# Antibody Fv variants against a YdhG-like protein

The target is a YdhG-like domain-containing protein from Alphaproteobacteria: MDFATAEQIGAMIEEIVAAAAPSAKGRAMYGGRVFEMEAGNPKTLFAGFFVYDGHASLEFSHGARFEDPAGHLEGKGKHRRHVKLRTAEDVEAKDVAGFMAQAVRLATEPA

The starting Fv, numbered sequentially along each chain, is: VH: QVQLVQSGAEVKKPGASVKVSCKAFGYTFLFYPIHWVRQAPGQGLEWVGWINGDSGETNYAQKFQGRVTMTRDTSISTAYMELSRLRSDDTAVYYCARLGYGEEAEDIWGQGTMVTVSS VL: DIQMTQSPSSVSASVGDRVTIACRASESIGENLNWYQQRPGKAPQLLIYAVDLLASGVPSRFSGSGSGTDFTLTINSLQPEDFATYYCQQGFDLPLTFGGGTKLEIK

All structures and effects on binding here are computed, not measured, and rest on how a structure prediction model judges the interface.

## Step 1: light G30F

When it comes to light G30F, predicted binding stays about where it was. Light Gly30 in CDR-L1 has no stable contact with the target. The new phenyl ring rests against target Lys43, while light Glu31 loses its contact with target Lys78, so gain and loss may cancel. The starting Fv remains the working design.

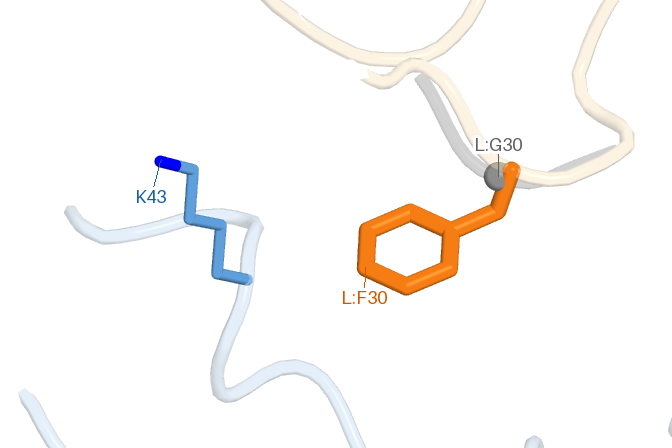
Light G30F, with the old side chain in gray, the new one in orange and target Lys43 in blue. Each close-up shows one of several predicted models, with close polar atoms joined by dashes; the discussion ignores those that don't recur across predictions.

## Step 2: heavy W50R

The heavy W50R variant and the working design are predicted to bind about equally. Heavy Trp50 in CDR-H2 only grazes target Ala28 and Met29, and arginine grazes Ala28 alone. With so little contact, trading an aromatic ring for a positive charge seems to matter little. Tryptophan stays.

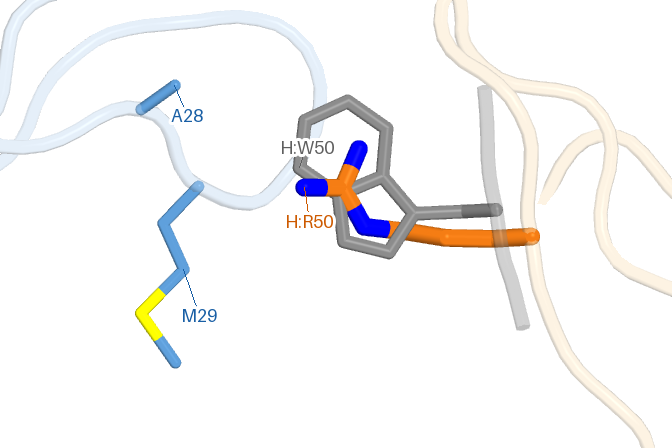
Heavy W50R with target Ala28 and Met29.

## Step 3: light G30F and N32D

Evaluated together, light G30F and N32D help predicted binding greatly. In CDR-L1, light Asn32 hydrogen-bonds to target Arg80, and the negatively charged aspartate turns that into a salt bridge. Where glycine had no lasting contact, light Phe30 now lies against target Ser61, His62, His79 and Arg80. Between them, light Glu31 gives up packing against target Lys78, meets Arg80 and hydrogen-bonds to the His79 backbone.

Since G30F alone changes little, the salt bridge may settle the loop where the ring can be useful, although N32D is not tested by itself. Both mutations enter the working design.

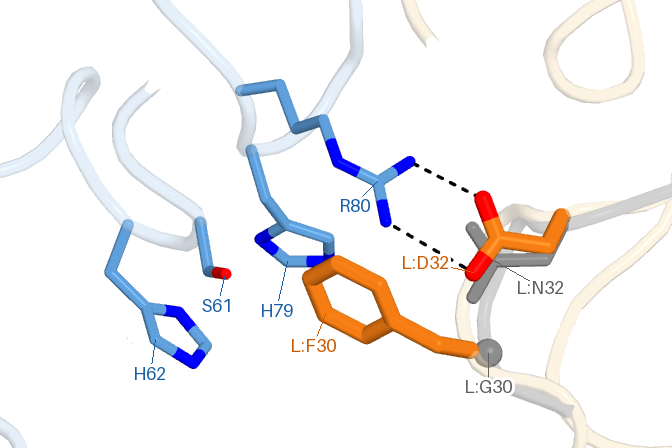
Light G30F and N32D with target Ser61, His62, His79 and Arg80.

## Step 4: heavy G100L

With heavy G100L in place, the target is predicted to be engaged less well than by the working design. Heavy Gly100 in CDR-H3 has no regular partner, whereas leucine reaches target Tyr52. Heavy Glu103 gains contacts with target Tyr52, His55 and Ser57, and heavy Phe31 loses Tyr52. These contacts do not readily explain the decline, though the loop may need glycine's flexibility. Glycine is kept.

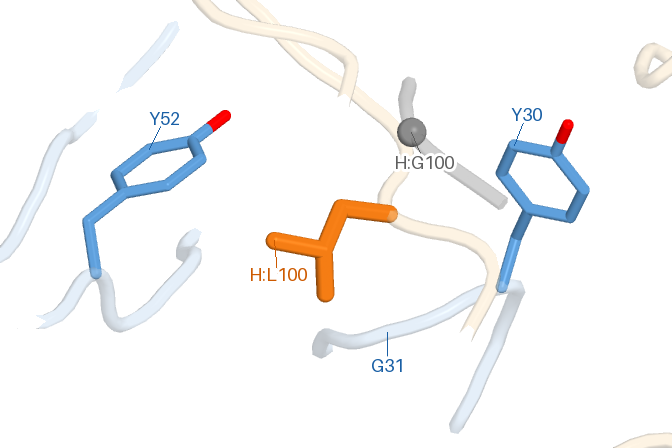
Heavy G100L with target Tyr30, Gly31 and Tyr52.

## Step 5: light D93Y

Consider light D93Y: relative to the working design, predicted affinity is lowered. Both aspartate and tyrosine at this CDR-L3 position touch target Pro42, so the larger ring finds no new partner, and light Glu31 stops packing against target Arg80. Removing a negative charge near target Arg27 and Lys43 may also cost something. The mutation is dropped.

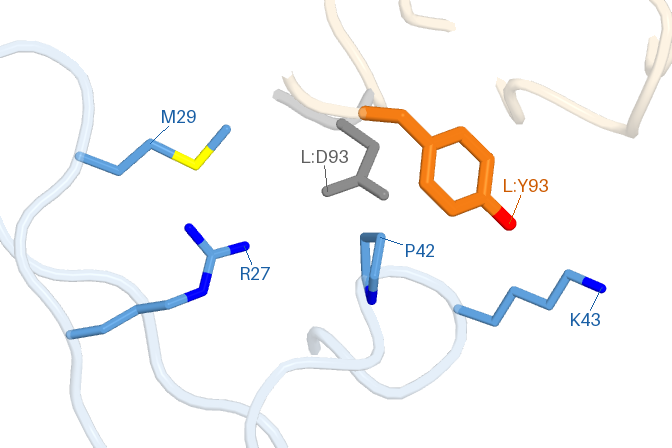
Light D93Y with target Arg27, Met29, Pro42 and Lys43.

## Step 6: light F30Y

As for light F30Y, modelled binding gets worse. Light Phe30 sits against target Ser61, His62, His79 and Arg80, but tyrosine holds none of these contacts. Light Glu31 also loses its packing with target Arg80, and heavy Glu104 its hydrogen bond to target His55, while heavy Tyr101 gains a backbone hydrogen bond to target Tyr52. The added hydroxyl probably fits this site poorly, and phenylalanine stays.

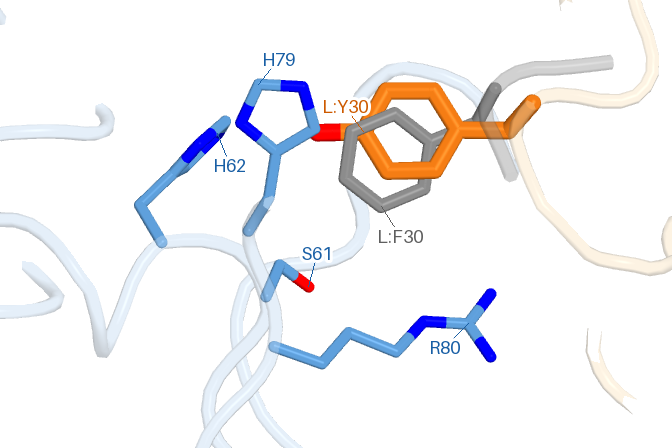
Light F30Y with target Ser61, His62, His79 and Arg80.

## Step 7: heavy Y32I

Set against the working design, the heavy Y32I variant is predicted to bind far more weakly. Heavy Tyr32 in CDR-H1 packs against target Tyr52 and hydrogen-bonds to the Asp53 backbone. Isoleucine, shorter and without a hydroxyl, does neither. Heavy Thr28 also loses its hydrogen bonds to target Asp53, and heavy Phe31 trades target Tyr52 for Ala6. A new bond from heavy Arg98 to the target Val51 backbone does not compensate. The tyrosine appears to position the whole loop and is retained.

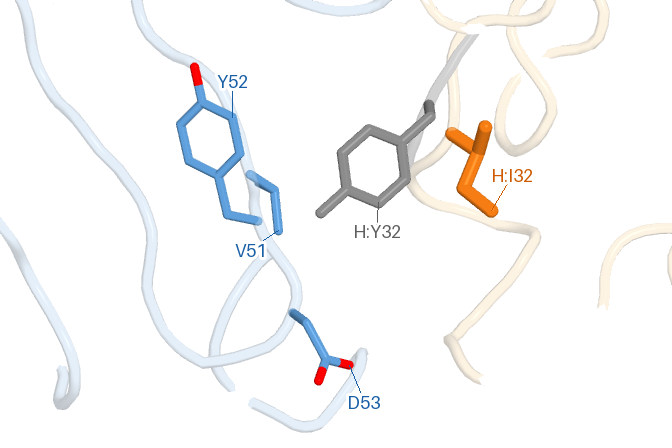
Heavy Y32I with target Val51, Tyr52 and Asp53.

## Step 8: heavy P33Y and light D93N

Assessed as a pair, heavy P33Y and light D93N hurt predicted binding. Heavy Pro33 in CDR-H1 touches target Tyr30 and Gly31, and tyrosine adds Met29. Light Asn93 keeps the contact with target Pro42 but lacks aspartate's charge, and light Glu31 no longer packs against target Arg80. Either the added bulk or the lost charge could be responsible. Neither mutation is kept.

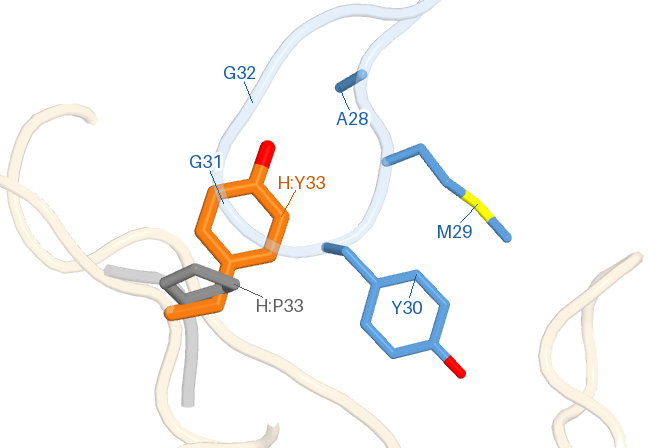
Heavy P33Y with target Ala28 through Gly32.

## Step 9: heavy F31L and E103G

With heavy F31L and E103G in place, modelled engagement is far poorer than in the working design. Heavy Phe31 in CDR-H1 covers target Phe3, Val51, Tyr52 and Asp53, while leucine reaches only the first two. Heavy Glu103 in CDR-H3 lies along target Gly75 to Gly77 and hydrogen-bonds to the backbone there. Glycine offers just a backbone bond to target Glu59.

Heavy Tyr32 and Tyr101 gain bonds to target Val51 and Tyr52 respectively, but heavy Thr28 loses target Asp53 and light Phe30 loses target Arg80. The decline cannot be assigned to one mutation, and both are dropped.

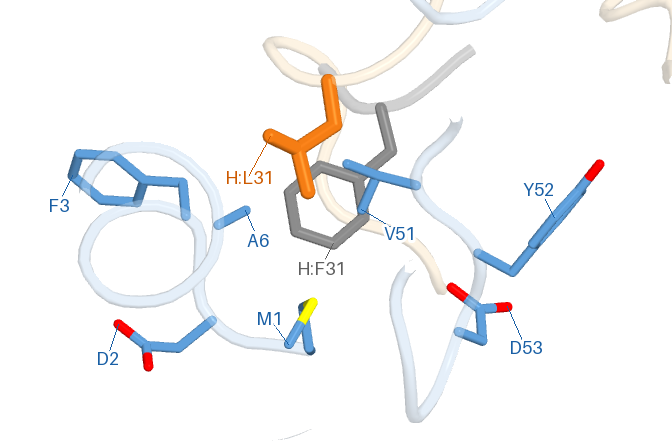
Heavy F31L with target Phe3, Val51, Tyr52, Asp53 and nearby residues.

## Step 10: light L53Q

Take light L53Q: computed affinity falls far below that of the working design. Light Leu53 in CDR-L2 leans on target Lys76, which glutamine hardly reaches. Light Phe30 also loses target Ser61 and His62, and heavy Phe31 loses target Tyr52. A nonpolar contact with the lysine's hydrocarbon stem may help steady the whole Fv. Leucine stays.

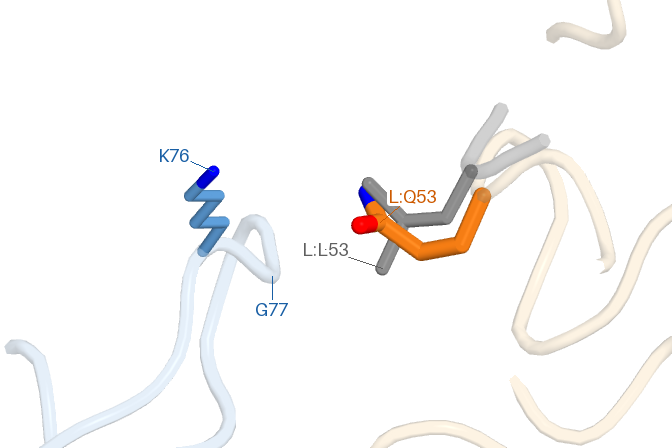
Light L53Q with target Lys76 and Gly77.

## Step 11: heavy E103D and light F30Y

When it comes to heavy E103D with light F30Y, predicted binding gets much worse. The shorter heavy Asp103 leaves the target's Gly75 to Gly77 stretch to touch and hydrogen-bond with His82. Light Tyr30 leaves the phenylalanine's site and only brushes target Lys43, and light Glu31 loses its packing with target Arg80. F30Y is already unfavorable alone, and the larger drop suggests that aspartate adds a cost. Neither is carried forward.

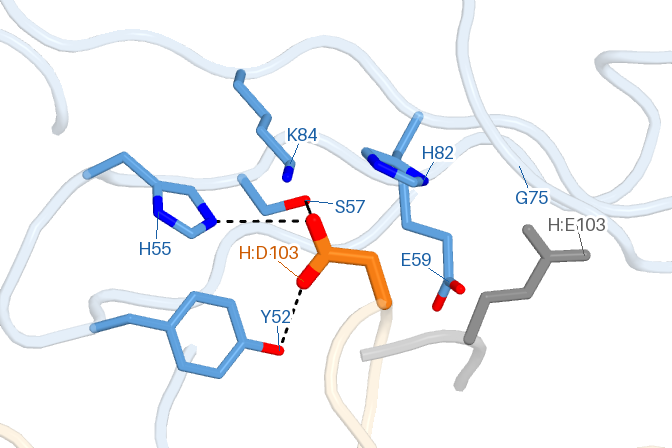
Heavy E103D with target Tyr52, His55, Ser57, Glu59, Gly75, His82 and Lys84.

## Step 12: heavy E103S and light F30Y

Compared with the working design, the variant with heavy E103S and light F30Y is expected to bind more weakly. Heavy Ser103 exchanges the glutamate's loop contacts for hydrogen bonds to target Glu59 and packing against His82. Light Tyr30 and Glu31 lose the same contacts as in step 11. The decline is milder than with aspartate, perhaps because a neutral hydroxyl is a better neighbor for target Glu59 than a short acid. The working design is unchanged.

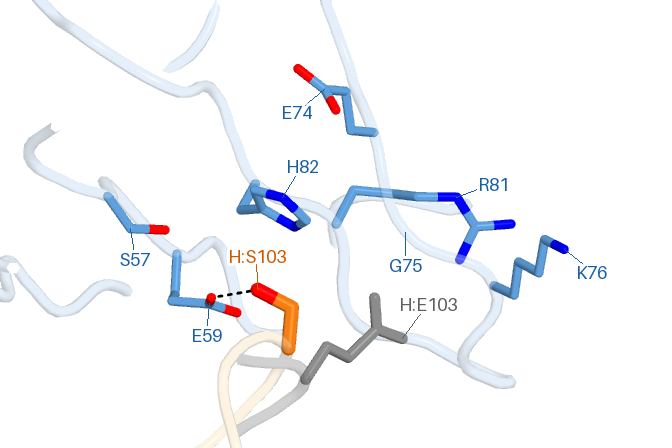
Heavy E103S with target Ser57, Glu59, Gly75, Lys76, His82 and nearby residues.

## Step 13: light G91D

On evaluation, light G91D hurts computed binding badly. Glycine and aspartate at this CDR-L3 position make the same backbone hydrogen bond to target Tyr30. The losses lie elsewhere: heavy Glu104 no longer bonds to target His55, and light Phe30 slips off target Arg80. The local contact does not explain the result, though there may be little room for a charged side chain. Glycine is retained.

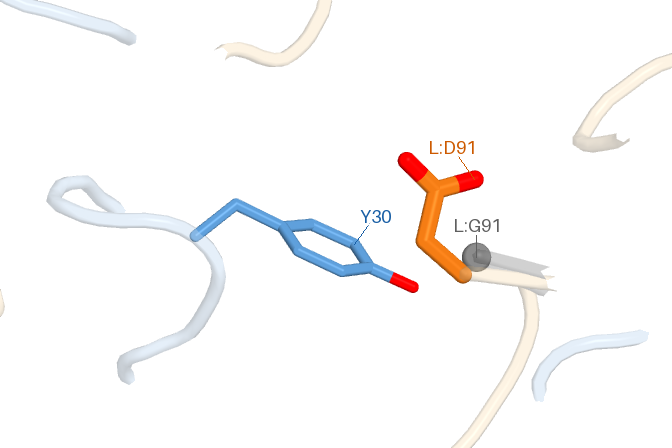
Light G91D with target Tyr30.

## Step 14: light D32V

With light D32V in place, the target is predicted to be held far less well than by the working design. Light Asp32 forms a salt bridge with target Arg80, which the uncharged valine scarcely contacts. Light Phe30 also loses target His79, and heavy Phe31 loses target Tyr52 and Asp53. This supports the view that the charge pair anchors the interface. Aspartate stays.

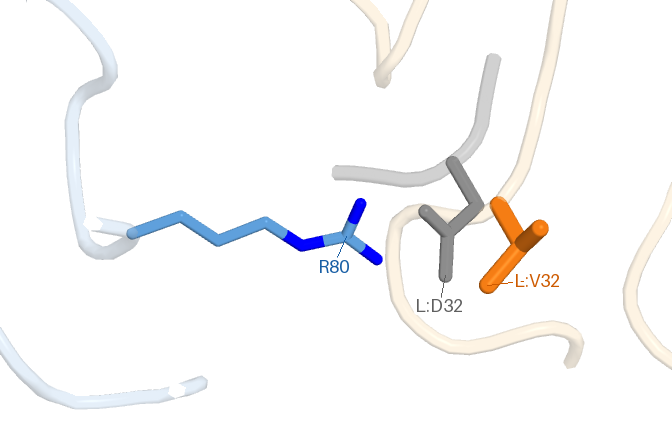
Light D32V with target Arg80.

## Step 15: heavy P33A

Consider heavy P33A: relative to the working design, predicted affinity is raised. Proline touches target Tyr30 and Gly31, and alanine keeps only Tyr30. Heavy His35 and Leu99 now also close against that tyrosine, although light Gly91 loses its backbone bond to it. The smaller residue may let the target's ring settle further into the heavy chain. P33A joins the working design.

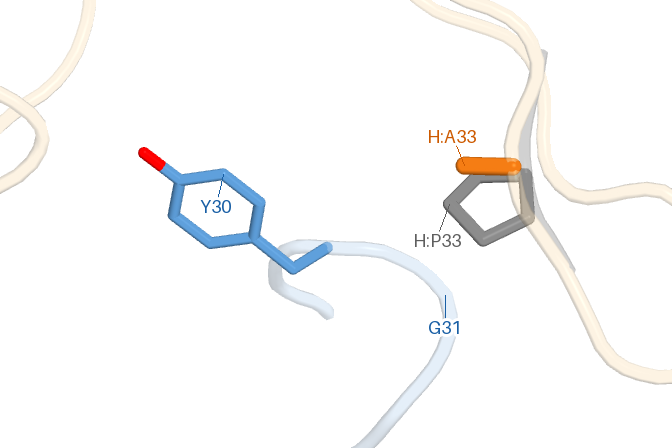
Heavy P33A with target Tyr30 and Gly31.

## Step 16: heavy E104L

As for heavy E104L, modelled binding gets better. Heavy Glu104 in CDR-H3 touches target Tyr52, hydrogen-bonds to His55 and Ser57, and forms a salt bridge with Lys84. Leucine keeps only the Tyr52 contact. However, heavy Glu103 gives up its packing with target Gly75 and its bond to the Lys76 backbone, and takes over Tyr52, His55 and Ser57. Heavy Leu99 loses target Tyr30.

One glutamate seems enough for this polar patch, leaving leucine to give the aromatic ring a nonpolar neighbor. E104L is carried forward.

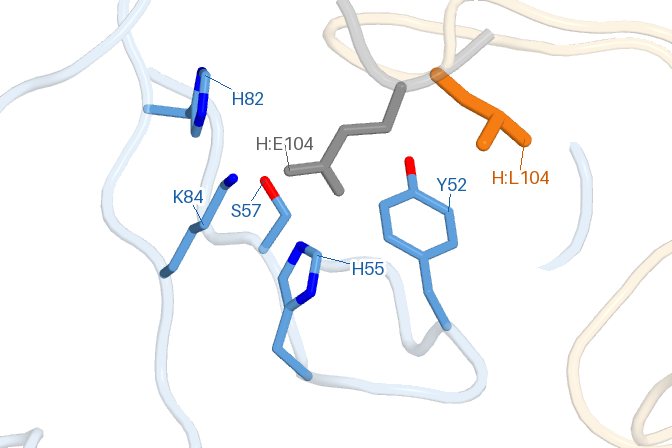
Heavy E104L with target Tyr52, His55, Ser57, His82 and Lys84.

## Step 17: heavy A33N and light L94Y

Against the working design, the variant with heavy A33N and light L94Y is predicted to bind far more weakly. Heavy Ala33 by now only skims target Tyr30 and Gly31, and asparagine presses on both. In CDR-L3, light Tyr94 keeps leucine's contact with target Met29 and adds a hydrogen bond to the Tyr30 backbone. Heavy Phe31 gains target Phe3. These gains do not explain the decline, though either larger residue could crowd target Tyr30. Both mutations are dropped.

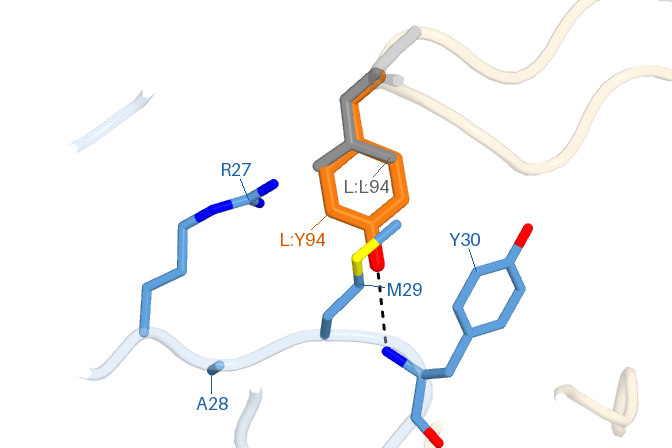
Light L94Y with target Arg27, Ala28, Met29 and Tyr30.

## Step 18: light E31H

When evaluated, light E31H hurts predicted binding severely. Light Glu31 in CDR-L1 lies against target Gly77, His79 and Arg80, hydrogen-bonds to the backbone from Lys78 to Arg80, and forms a salt bridge with Arg80. The histidine variant cannot be placed reliably on the target, so its contacts are unknown. Loss of the carboxylate is a plausible cause, and glutamate stays.

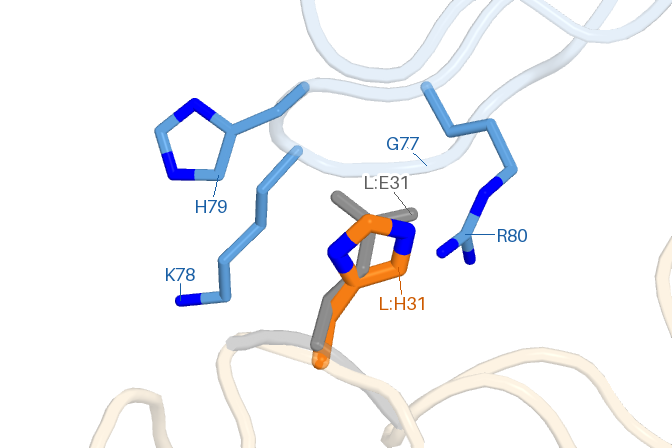
Light E31H, laid onto the working design's pose, with target Gly77, Lys78, His79 and Arg80.

## The final design and what the target wants

The best design overall carries light G30F and N32D with heavy P33A and E104L. It is predicted to bind far better than the starting Fv, and its interface is modelled with confidence.

Its sequence is: VH: QVQLVQSGAEVKKPGASVKVSCKAFGYTFLFYAIHWVRQAPGQGLEWVGWINGDSGETNYAQKFQGRVTMTRDTSISTAYMELSRLRSDDTAVYYCARLGYGELAEDIWGQGTMVTVSS VL: DIQMTQSPSSVSASVGDRVTIACRASESIFEDLNWYQQRPGKAPQLLIYAVDLLASGVPSRFSGSGSGTDFTLTINSLQPEDFATYYCQQGFDLPLTFGGGTKLEIK

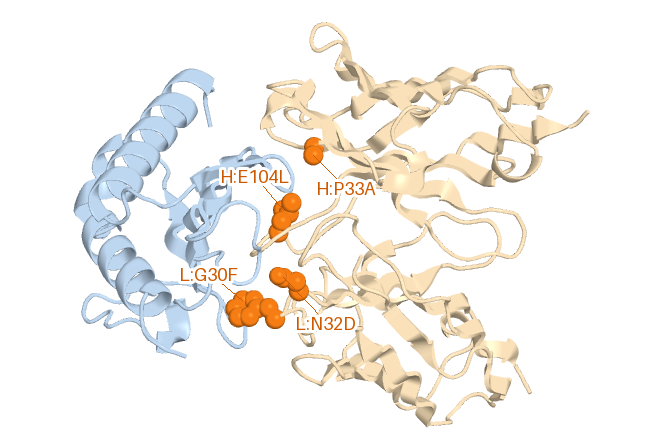
The final complex, with the target in pale blue, the Fv in pale orange and the side chains that differ from the start as orange spheres.

Around target Arg80, the predictions favor acids at light 31 and 32, beside a phenylalanine at light 30 that reaches target Ser61, His62 and His79. Nearby, they favor a nonpolar leucine at light 53 against target Lys76.

Around target Tyr52 and Asp53, the favored arrangement has aromatic heavy Phe31 and Tyr32, hydrogen bonds from heavy Thr28, and leucine at heavy 104. One glutamate at heavy 103 serves target His55, Ser57 and Lys84. Target Tyr30 is met by heavy His35, heavy Tyr101 and light Leu96, none of which is varied here, and small residues fare best around them: alanine at heavy 33 and glycine at heavy 100 and light 91.

The predictions disfavor removing either CDR-L1 acid, adding a hydroxyl at light 30, making light 53 polar, losing the ring at heavy 32 or placing tyrosine at light 93. They also argue against adding bulk merely to gain contacts, since several variants with larger side chains touch more of the target yet are predicted to bind less well.